The target is a DUF5615 family PIN-like protein from Cytophagales. Its site spans helices and loops, with a leucine-rich patch bordered by charged and polar side chains.

Target sequence: MARLLADENFPKPAVEFLRDLGHDIQTLLELGLAGQAIPDGEVLRLSTSMDRCLVTLNRKDFIKLHSQQPKHAGIIICKVDADFQALAQRVDDCLPQGFLNGQLLRVQRLPE

The starting binder was an antibody Fv: VH: EVQLVESGGGLVQPGGSLRLSCAASGFTDDILLINWVRQAPGKGLEWVGQILIIGLLVTTHYAESVKGRFTISRDDSKNSLYLQMNSLKTEDTAVYYCARAQSVGRIVQYYWGQGTTVTVSS VL: DIVMTQTPLSLSVTPGQPASISCKSSQSLNYIYGELLLNWVLQKPGQSPQRLIYEASNRDSGVPDRFSGSGSGTDFTLKISRVEAEDVGVYYCMQLLGPKTFGQGTKLEIK

In silico complex, binder last:
């Protein structure tokens, strides 16, 4: 079980599948923060202060932020995938048995 | 024990100014989203504006009816938020509430203050 | 701004009987993945408003299960299965998709 924060553009169905898999996940939408134009650096600071690993579809910006701000609670960057159950499963599969602090993990679409 | 307390209401003439305070205590999260909501006598609720504070980020938004006249700000030293009201009109007469969300696990709870009354009358 | 229209504006209900309040929005309140940006707020007599239902159907902590919310798009409903004396007050729907706006309110009274 991991503690996760999903940004507002991460698919809600994938969030629900991750909850079904036993993860403690919260979203910016549920926090009332969607549509507030929060800079990505502040989203990362927020997830870090909550001790939650950030899950996002925004790969470029968070790769850059990781190099600039390596002290965080973890970042999982994902590719867009319309198969939300498969996306959630790949996020679950990439989670280490240890802590996520300072790690950047990449989730890729499985070949079909 | 979570509390929000509004203060600073009173009687003011049209064109005047007034500053309301919202004092918060007992909140344990780092998310600070405060909404101001007002209720004219015998009327329903109307959203006035909000302030969002995350770390160093501070953003504000306002209802069109008050934009340019009202300003929401924070006093870091007192853990208080202010609603500065300028160029007041008789239609600004209302009870003013502050309301704040707090994240508790997955659940976001809302807390409302008791309200403070503003009367704009000649 | 998104206009929120409530019906009825007033209800008088015998204790133990059901109540139903309609809220219609001028635009769909569905968000990116079907999230429903509609809350219900209750203001009891002499009290500050309190959130009752969030995201159209989720009860806040401490809200009795006789309260239920439903709907999507532009049409939303709050139901009370058996009205009790403590349910007296004014009920508002509120949208969170744009600059926040409330319905006119529905006053619930006991016969």

Every structure and effect on binding described here came from computation, not experiment. Residues are numbered sequentially along each chain, not by an antibody scheme.

At the start, heavy-chain Ile31, Leu52 and Ile54 gathered around target Leu33, and heavy-chain Gln50 hydrogen-bonded to target Gln36. The light chain's first loop, CDR-L1, lay against target Pro11, Lys12, Leu29, Ala34 and Phe84.

## Mutant 1: CDR-H2 and CDR-H3

With heavy-chain Leu56 to Val, Ser103 to Pro and Tyr110 to Glu, the predicted binding outlook was positive. Position 103 exchanged a hydrogen bond to target Gln26 for contact with target Leu31, a suitable partner for proline's nonpolar ring. Position 56 still only grazed target Glu42, and 110 had no lasting contact. Elsewhere, light-chain Tyr31 gained a hydrogen bond to target Glu8, while light-chain Glu55 lost its salt bridge to target Lys12. No single mutation could take the credit, and all three entered the incumbent, the best design so far.

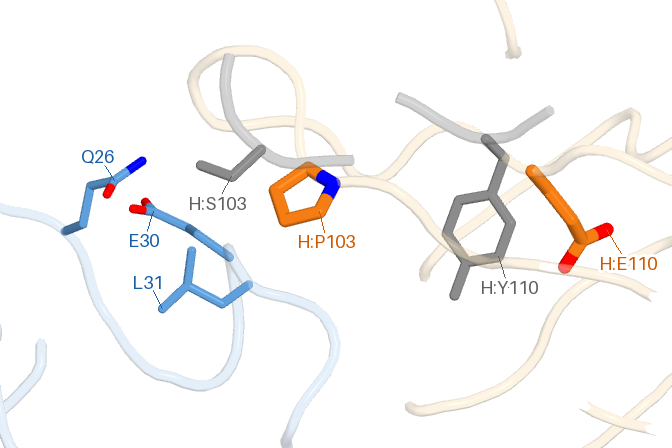
Heavy-chain Ser103 to Pro and Tyr110 to Glu, with old side chains gray, new ones orange, and target Gln26, Glu30 and Leu31 blue. Each close-up shows one of several predicted models, with close polar atoms joined by dashes; some don't hold up in repeat predictions, and the text doesn't count them.

## Mutant 2: heavy-chain 103

The binder bearing heavy-chain Pro103 to Leu was predicted to engage the target less tightly than the incumbent. Leucine still met target Leu31 and also reached Gln26, but heavy-chain Arg106 lost contact with target Glu30. Proline was kept, and its advantage may have lain in restraining the loop's backbone.

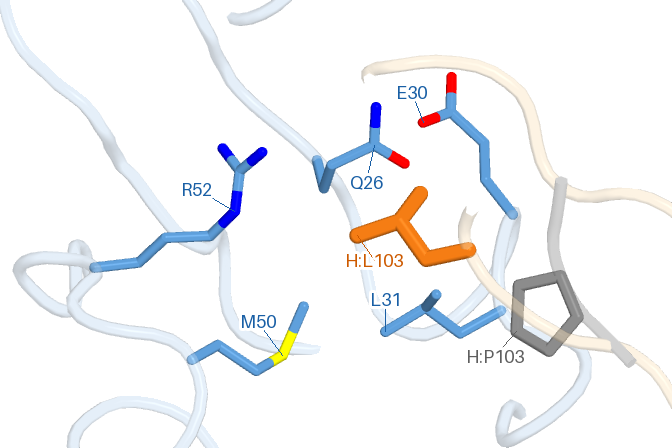
Heavy-chain Pro103 to Leu, with target Gln26, Glu30 and Leu31.

## Mutant 3: CDR-H3 and CDR-L1

Were heavy-chain Arg106 to Gly and Val108 to Pro adopted with light-chain Ile32 to Lys and Glu35 to Asp, the predicted hold would be weaker. Glycine gave up arginine's packing against target Arg19 and Glu30, and the shorter aspartate no longer reached target Lys12 and Leu29. Although the lysine hydrogen-bonded to target Asn9, the binder shifted and light-chain Tyr33 left target Pro11. Lost side-chain reach was a plausible cause, and the incumbent stayed.

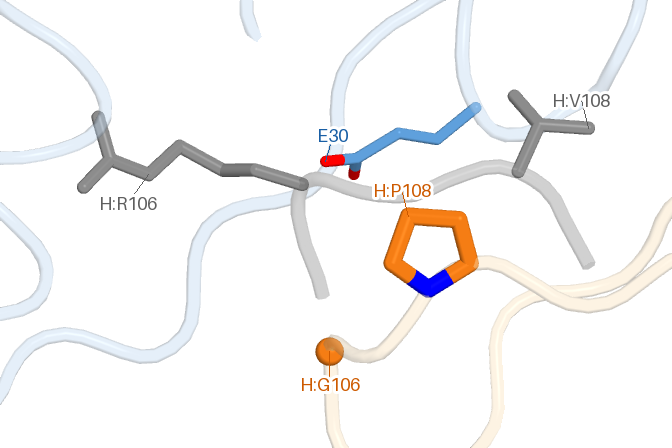
Heavy-chain Arg106 to Gly and Val108 to Pro with target Glu30, the old binder overlaid on the new pose.

## Mutant 4: CDR-H1, CDR-L1 and CDR-L3

Modelled engagement intensified with heavy-chain Ile34 to Thr and light-chain Ile32 to Pro, Leu97 to Arg and Pro99 to Phe. None of the new residues did more than brush the target. Heavy-chain Leu33 settled against target Gln36, while CDR-L1 lost hydrogen bonds to target Glu8 and Asn9. These contacts did not readily explain the gain. All four mutations were carried forward.

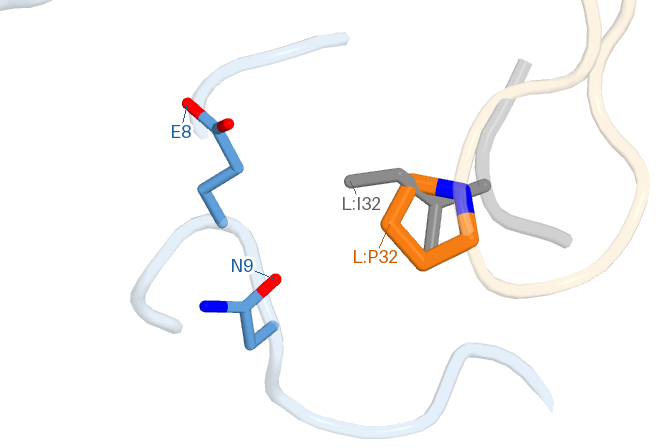
Light-chain Ile32 to Pro, with target Glu8 and Asn9.

## Mutant 5: CDR-H1 and CDR-L1

Following heavy-chain Leu33 to Thr and light-chain Tyr31 to Pro and Leu37 to Pro, predicted binding was severely impaired. The leucine at 33 had rested on target Gln36, and the tyrosine on target Glu8 and Ala34. The mutant could not be placed reliably, so its contacts were unknown. Two prolines, each restricting the backbone, may have distorted CDR-L1. Nothing was retained.

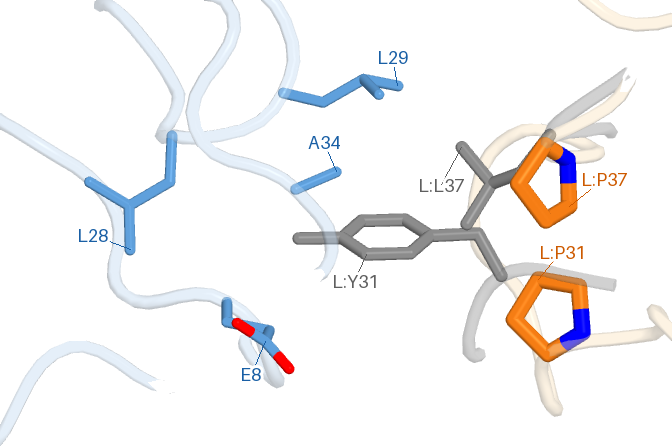
Light-chain Tyr31 to Pro and Leu37 to Pro, overlaid on the earlier design's pose, with target Glu8, Leu29 and Ala34.

## Mutant 6: CDR-H1, CDR-L1 and CDR-L3

As for heavy-chain Asp30 to Asn with light-chain Tyr31 to Leu, Pro32 to Lys and Gly98 to Lys, the prediction was tighter binding. The mutated residues touched the target lightly at most. However, light-chain Phe99 now formed a backbone-to-backbone hydrogen bond with target Gly35 and leaned on Gln36. Replacing the flexible glycine next door may have positioned it, though that mutation was never tested alone. This mutant became the incumbent.

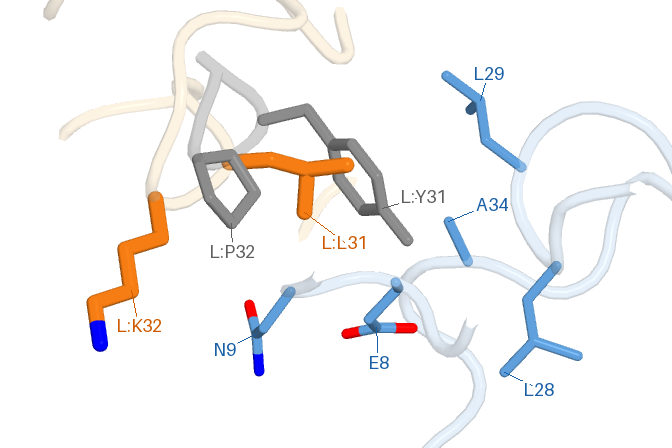
Light-chain Tyr31 to Leu and Pro32 to Lys, with target Glu8, Asn9, Leu29 and Ala34.

## Mutant 7: the heavy-chain loops and CDR-L1

For heavy-chain Ile31 to Tyr, Leu57 to Lys and Arg106 to His with light-chain Leu37 to Tyr, the computed outlook was about neutral. Heavy-chain Tyr31 preserved the contacts with the leucine patch and hydrogen-bonded to the backbone of target Leu31. The histidine and the other tyrosine added hydrogen bonds to target Arg19 and Glu8, respectively, but the salt bridge that Arg106 had by then formed with target Glu16 disappeared. Gains and losses perhaps cancelled, and the incumbent remained.

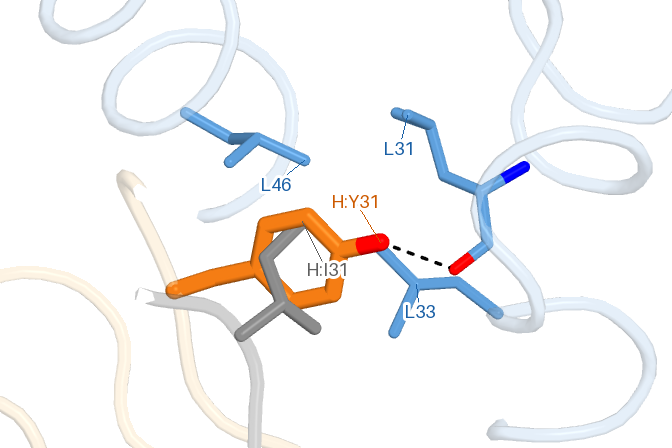
Heavy-chain Ile31 to Tyr, with target Leu31, Leu33 and Leu46.

## Mutant 8: CDR-H1, CDR-H2 and CDR-L3

The binder carrying heavy-chain Leu33 to Tyr and Ile54 to Val with light-chain Phe99 to Thr was predicted to bind far less tightly than the incumbent. Positions 33 and 99 both lost target Gln36, and the backbone bond to target Gly35 vanished. In the shifted pose, heavy-chain 31 and 54 also came away from target Leu33. Loosening this whole target loop probably accounted for the decline, and the set was dropped.

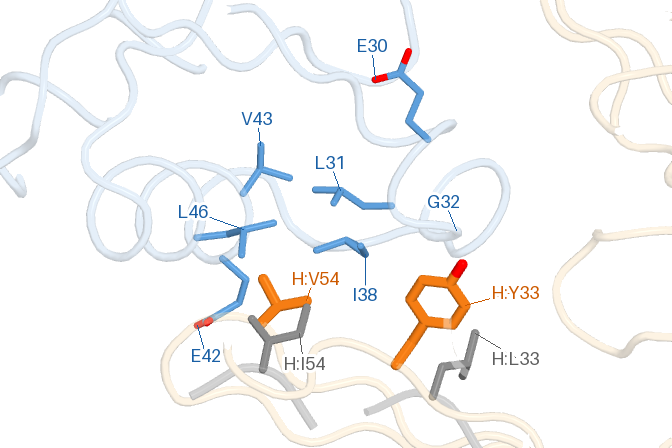
Heavy-chain Ile54 to Val and Leu33 to Tyr, with target Leu31, Gly32, Ile38, Glu42 and Leu46.

## Mutant 9: light-chain 58

With light-chain Asn58 to Lys, the target was expected to be held about equally tightly. Asparagine had made no stable contact, and lysine only brought a positive charge near target Lys12. Any repulsion between these flexible side chains seemed to cost little. The mutation was not adopted.

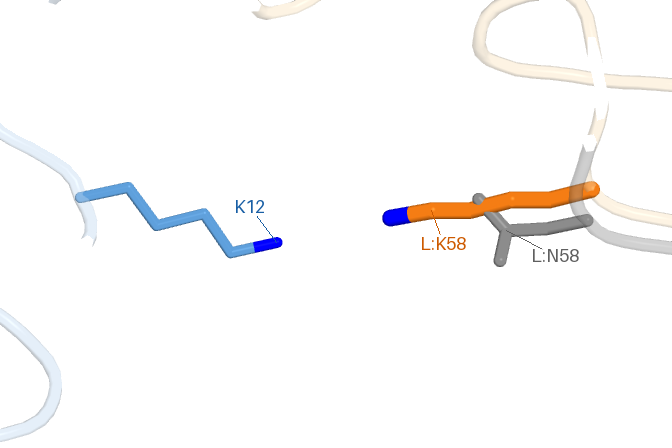
Light-chain Asn58 to Lys, with target Lys12.

## Mutant 10: light-chain 33

Predicted engagement faded with light-chain Tyr33 to Arg. The tyrosine had nestled against target Asn9, Pro11, Leu57 and Phe84. Arginine ran along target residues 8 to 12 and hydrogen-bonded to the Phe10 backbone, but abandoned Leu57 and Phe84. This largely nonpolar surface apparently suited an aromatic ring better than a charged chain, so tyrosine stayed.

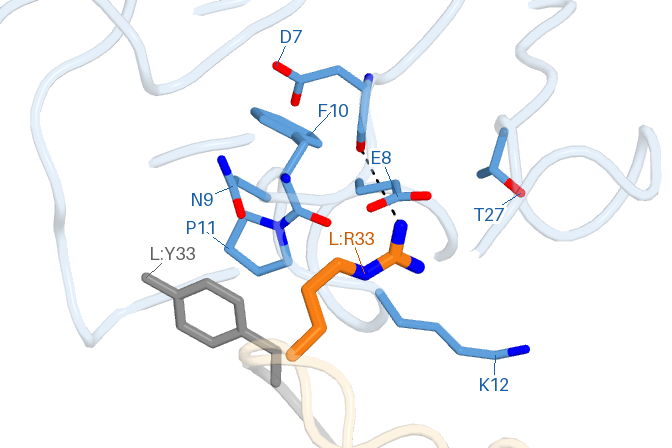
Light-chain Tyr33 to Arg, with target Glu8, Asn9, Phe10, Pro11 and Lys12.

## Mutant 11: CDR-H1, CDR-L1 and CDR-L2

After heavy-chain Ile31 to Val and Leu33 to Val with light-chain Glu35 to Arg and Glu55 to Asp, computed binding fell sharply. No trustworthy pose emerged, leaving only the old contacts as clues. Glu35 had lain against target Lys12, where arginine could be repelled. The other mutations shortened side chains that had met target leucines or Gln36. All were discarded.

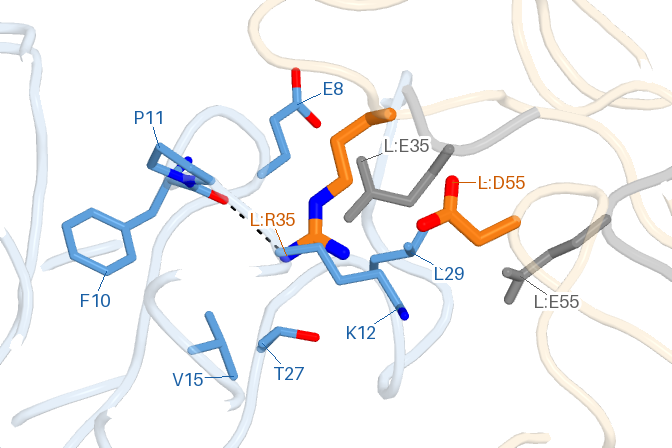
Light-chain Glu35 to Arg and Glu55 to Asp, with target Glu8, Lys12 and Leu29.

## Mutant 12: heavy-chain 55

In the case of heavy-chain Gly55 to Pro, modelled binding was tighter. Glycine had made no consistent contact, and proline only skimmed target Leu46 and Ser49, but neighbouring heavy-chain Val56 now pressed against target Arg45 and Leu46. Proline probably helped indirectly, by holding CDR-H2 in a useful shape. It joined the incumbent.

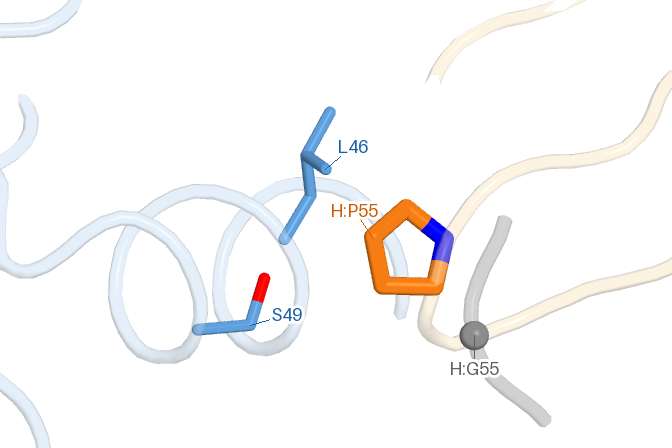
Heavy-chain Gly55 to Pro, with target Leu46 and Ser49.

## Mutant 13: two loops on each chain

Were heavy-chain Leu33 to Asn and Val56 to Leu adopted with light-chain Glu35 to Asp and Arg97 to Asp, the predicted hold would be far weaker. Asparagine traded packing on target Gln36 for a hydrogen bond to the Gly32 backbone. Position 56 lost target Leu46, position 35 lost target Lys12, and 97 remained marginal. Light-chain Phe99 also left target Gln36, its backbone bond to Gly35 passing to light-chain Lys98. The new bonds apparently could not offset the lost packing, and the incumbent stood.

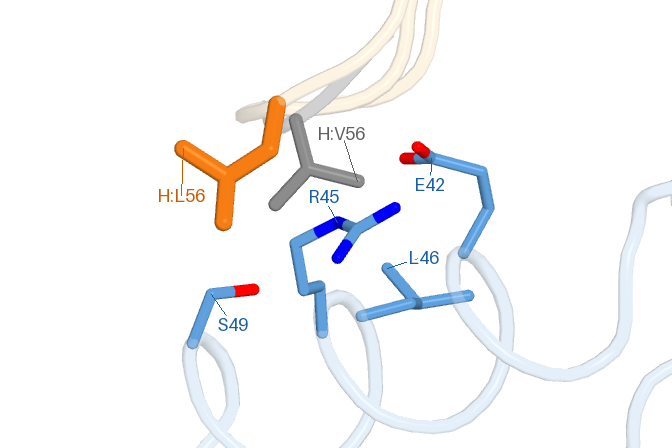
Heavy-chain Val56 to Leu, with target Glu42, Arg45, Leu46 and Ser49.

## Mutant 14: the heavy-chain loops

Expected engagement weakened with heavy-chain Leu33 to Asn, Val56 to Leu, Pro103 to Ser and Arg106 to Tyr. The first two again lost target Gln36 and Leu46. Serine kept target Leu31 and hydrogen-bonded to the Glu30 backbone, while uncharged tyrosine preserved arginine's packing but not its salt bridge to target Glu16. The cost could not be assigned to any one mutation, and none was kept.

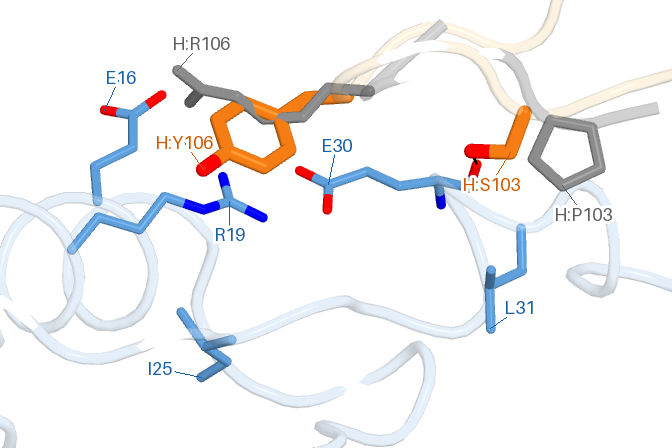
Heavy-chain Arg106 to Tyr and Pro103 to Ser, with target Glu16, Arg19, Glu30 and Leu31.

## The final design

Mutant 12 was the best overall, with predicted binding far better than at the start. It carried heavy-chain Asn30, Thr34, Pro55, Val56, Pro103 and Glu110, and light-chain Leu31, Lys32, Arg97, Lys98 and Phe99.

Final sequence: VH: EVQLVESGGGLVQPGGSLRLSCAASGFTDNILLTNWVRQAPGKGLEWVGQILIIPVLVTTHYAESVKGRFTISRDDSKNSLYLQMNSLKTEDTAVYYCARAQPVGRIVQEYWGQGTTVTVSS VL: DIVMTQTPLSLSVTPGQPASISCKSSQSLNLKYGELLLNWVLQKPGQSPQRLIYEASNRDSGVPDRFSGSGSGTDFTLKISRVEAEDVGVYYCMQLRKFKTFGQGTKLEIK

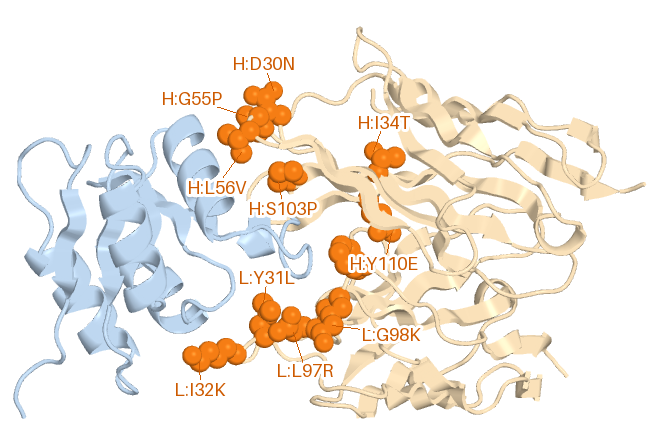
The final complex, with the target pale blue, the binder pale orange and side chains that differ from the start as orange spheres.

## What this target wants

The predictions favored nonpolar side chains at heavy-chain 31, 52, 54, 56 and 103, covering target Leu31, Leu33 and Leu46. Single mutations supported proline at heavy-chain 55 and 103, and tyrosine over arginine at light-chain 33, facing target Pro11, Leu57 and Phe84. In the best design, target Gln36 was held by heavy-chain Leu33 and Gln50 and by light-chain Phe99, whose backbone bonded to target Gly35. Heavy-chain Arg106 and light-chain Glu35 offered long, oppositely charged partners to target Glu16 and Lys12.

The predictions disfavored every mutant that replaced heavy-chain Leu33 or light-chain Glu35, although neither was changed alone. They also cautioned against trading nonpolar packing for extra hydrogen bonds, and against assuming that proline suits every loop position.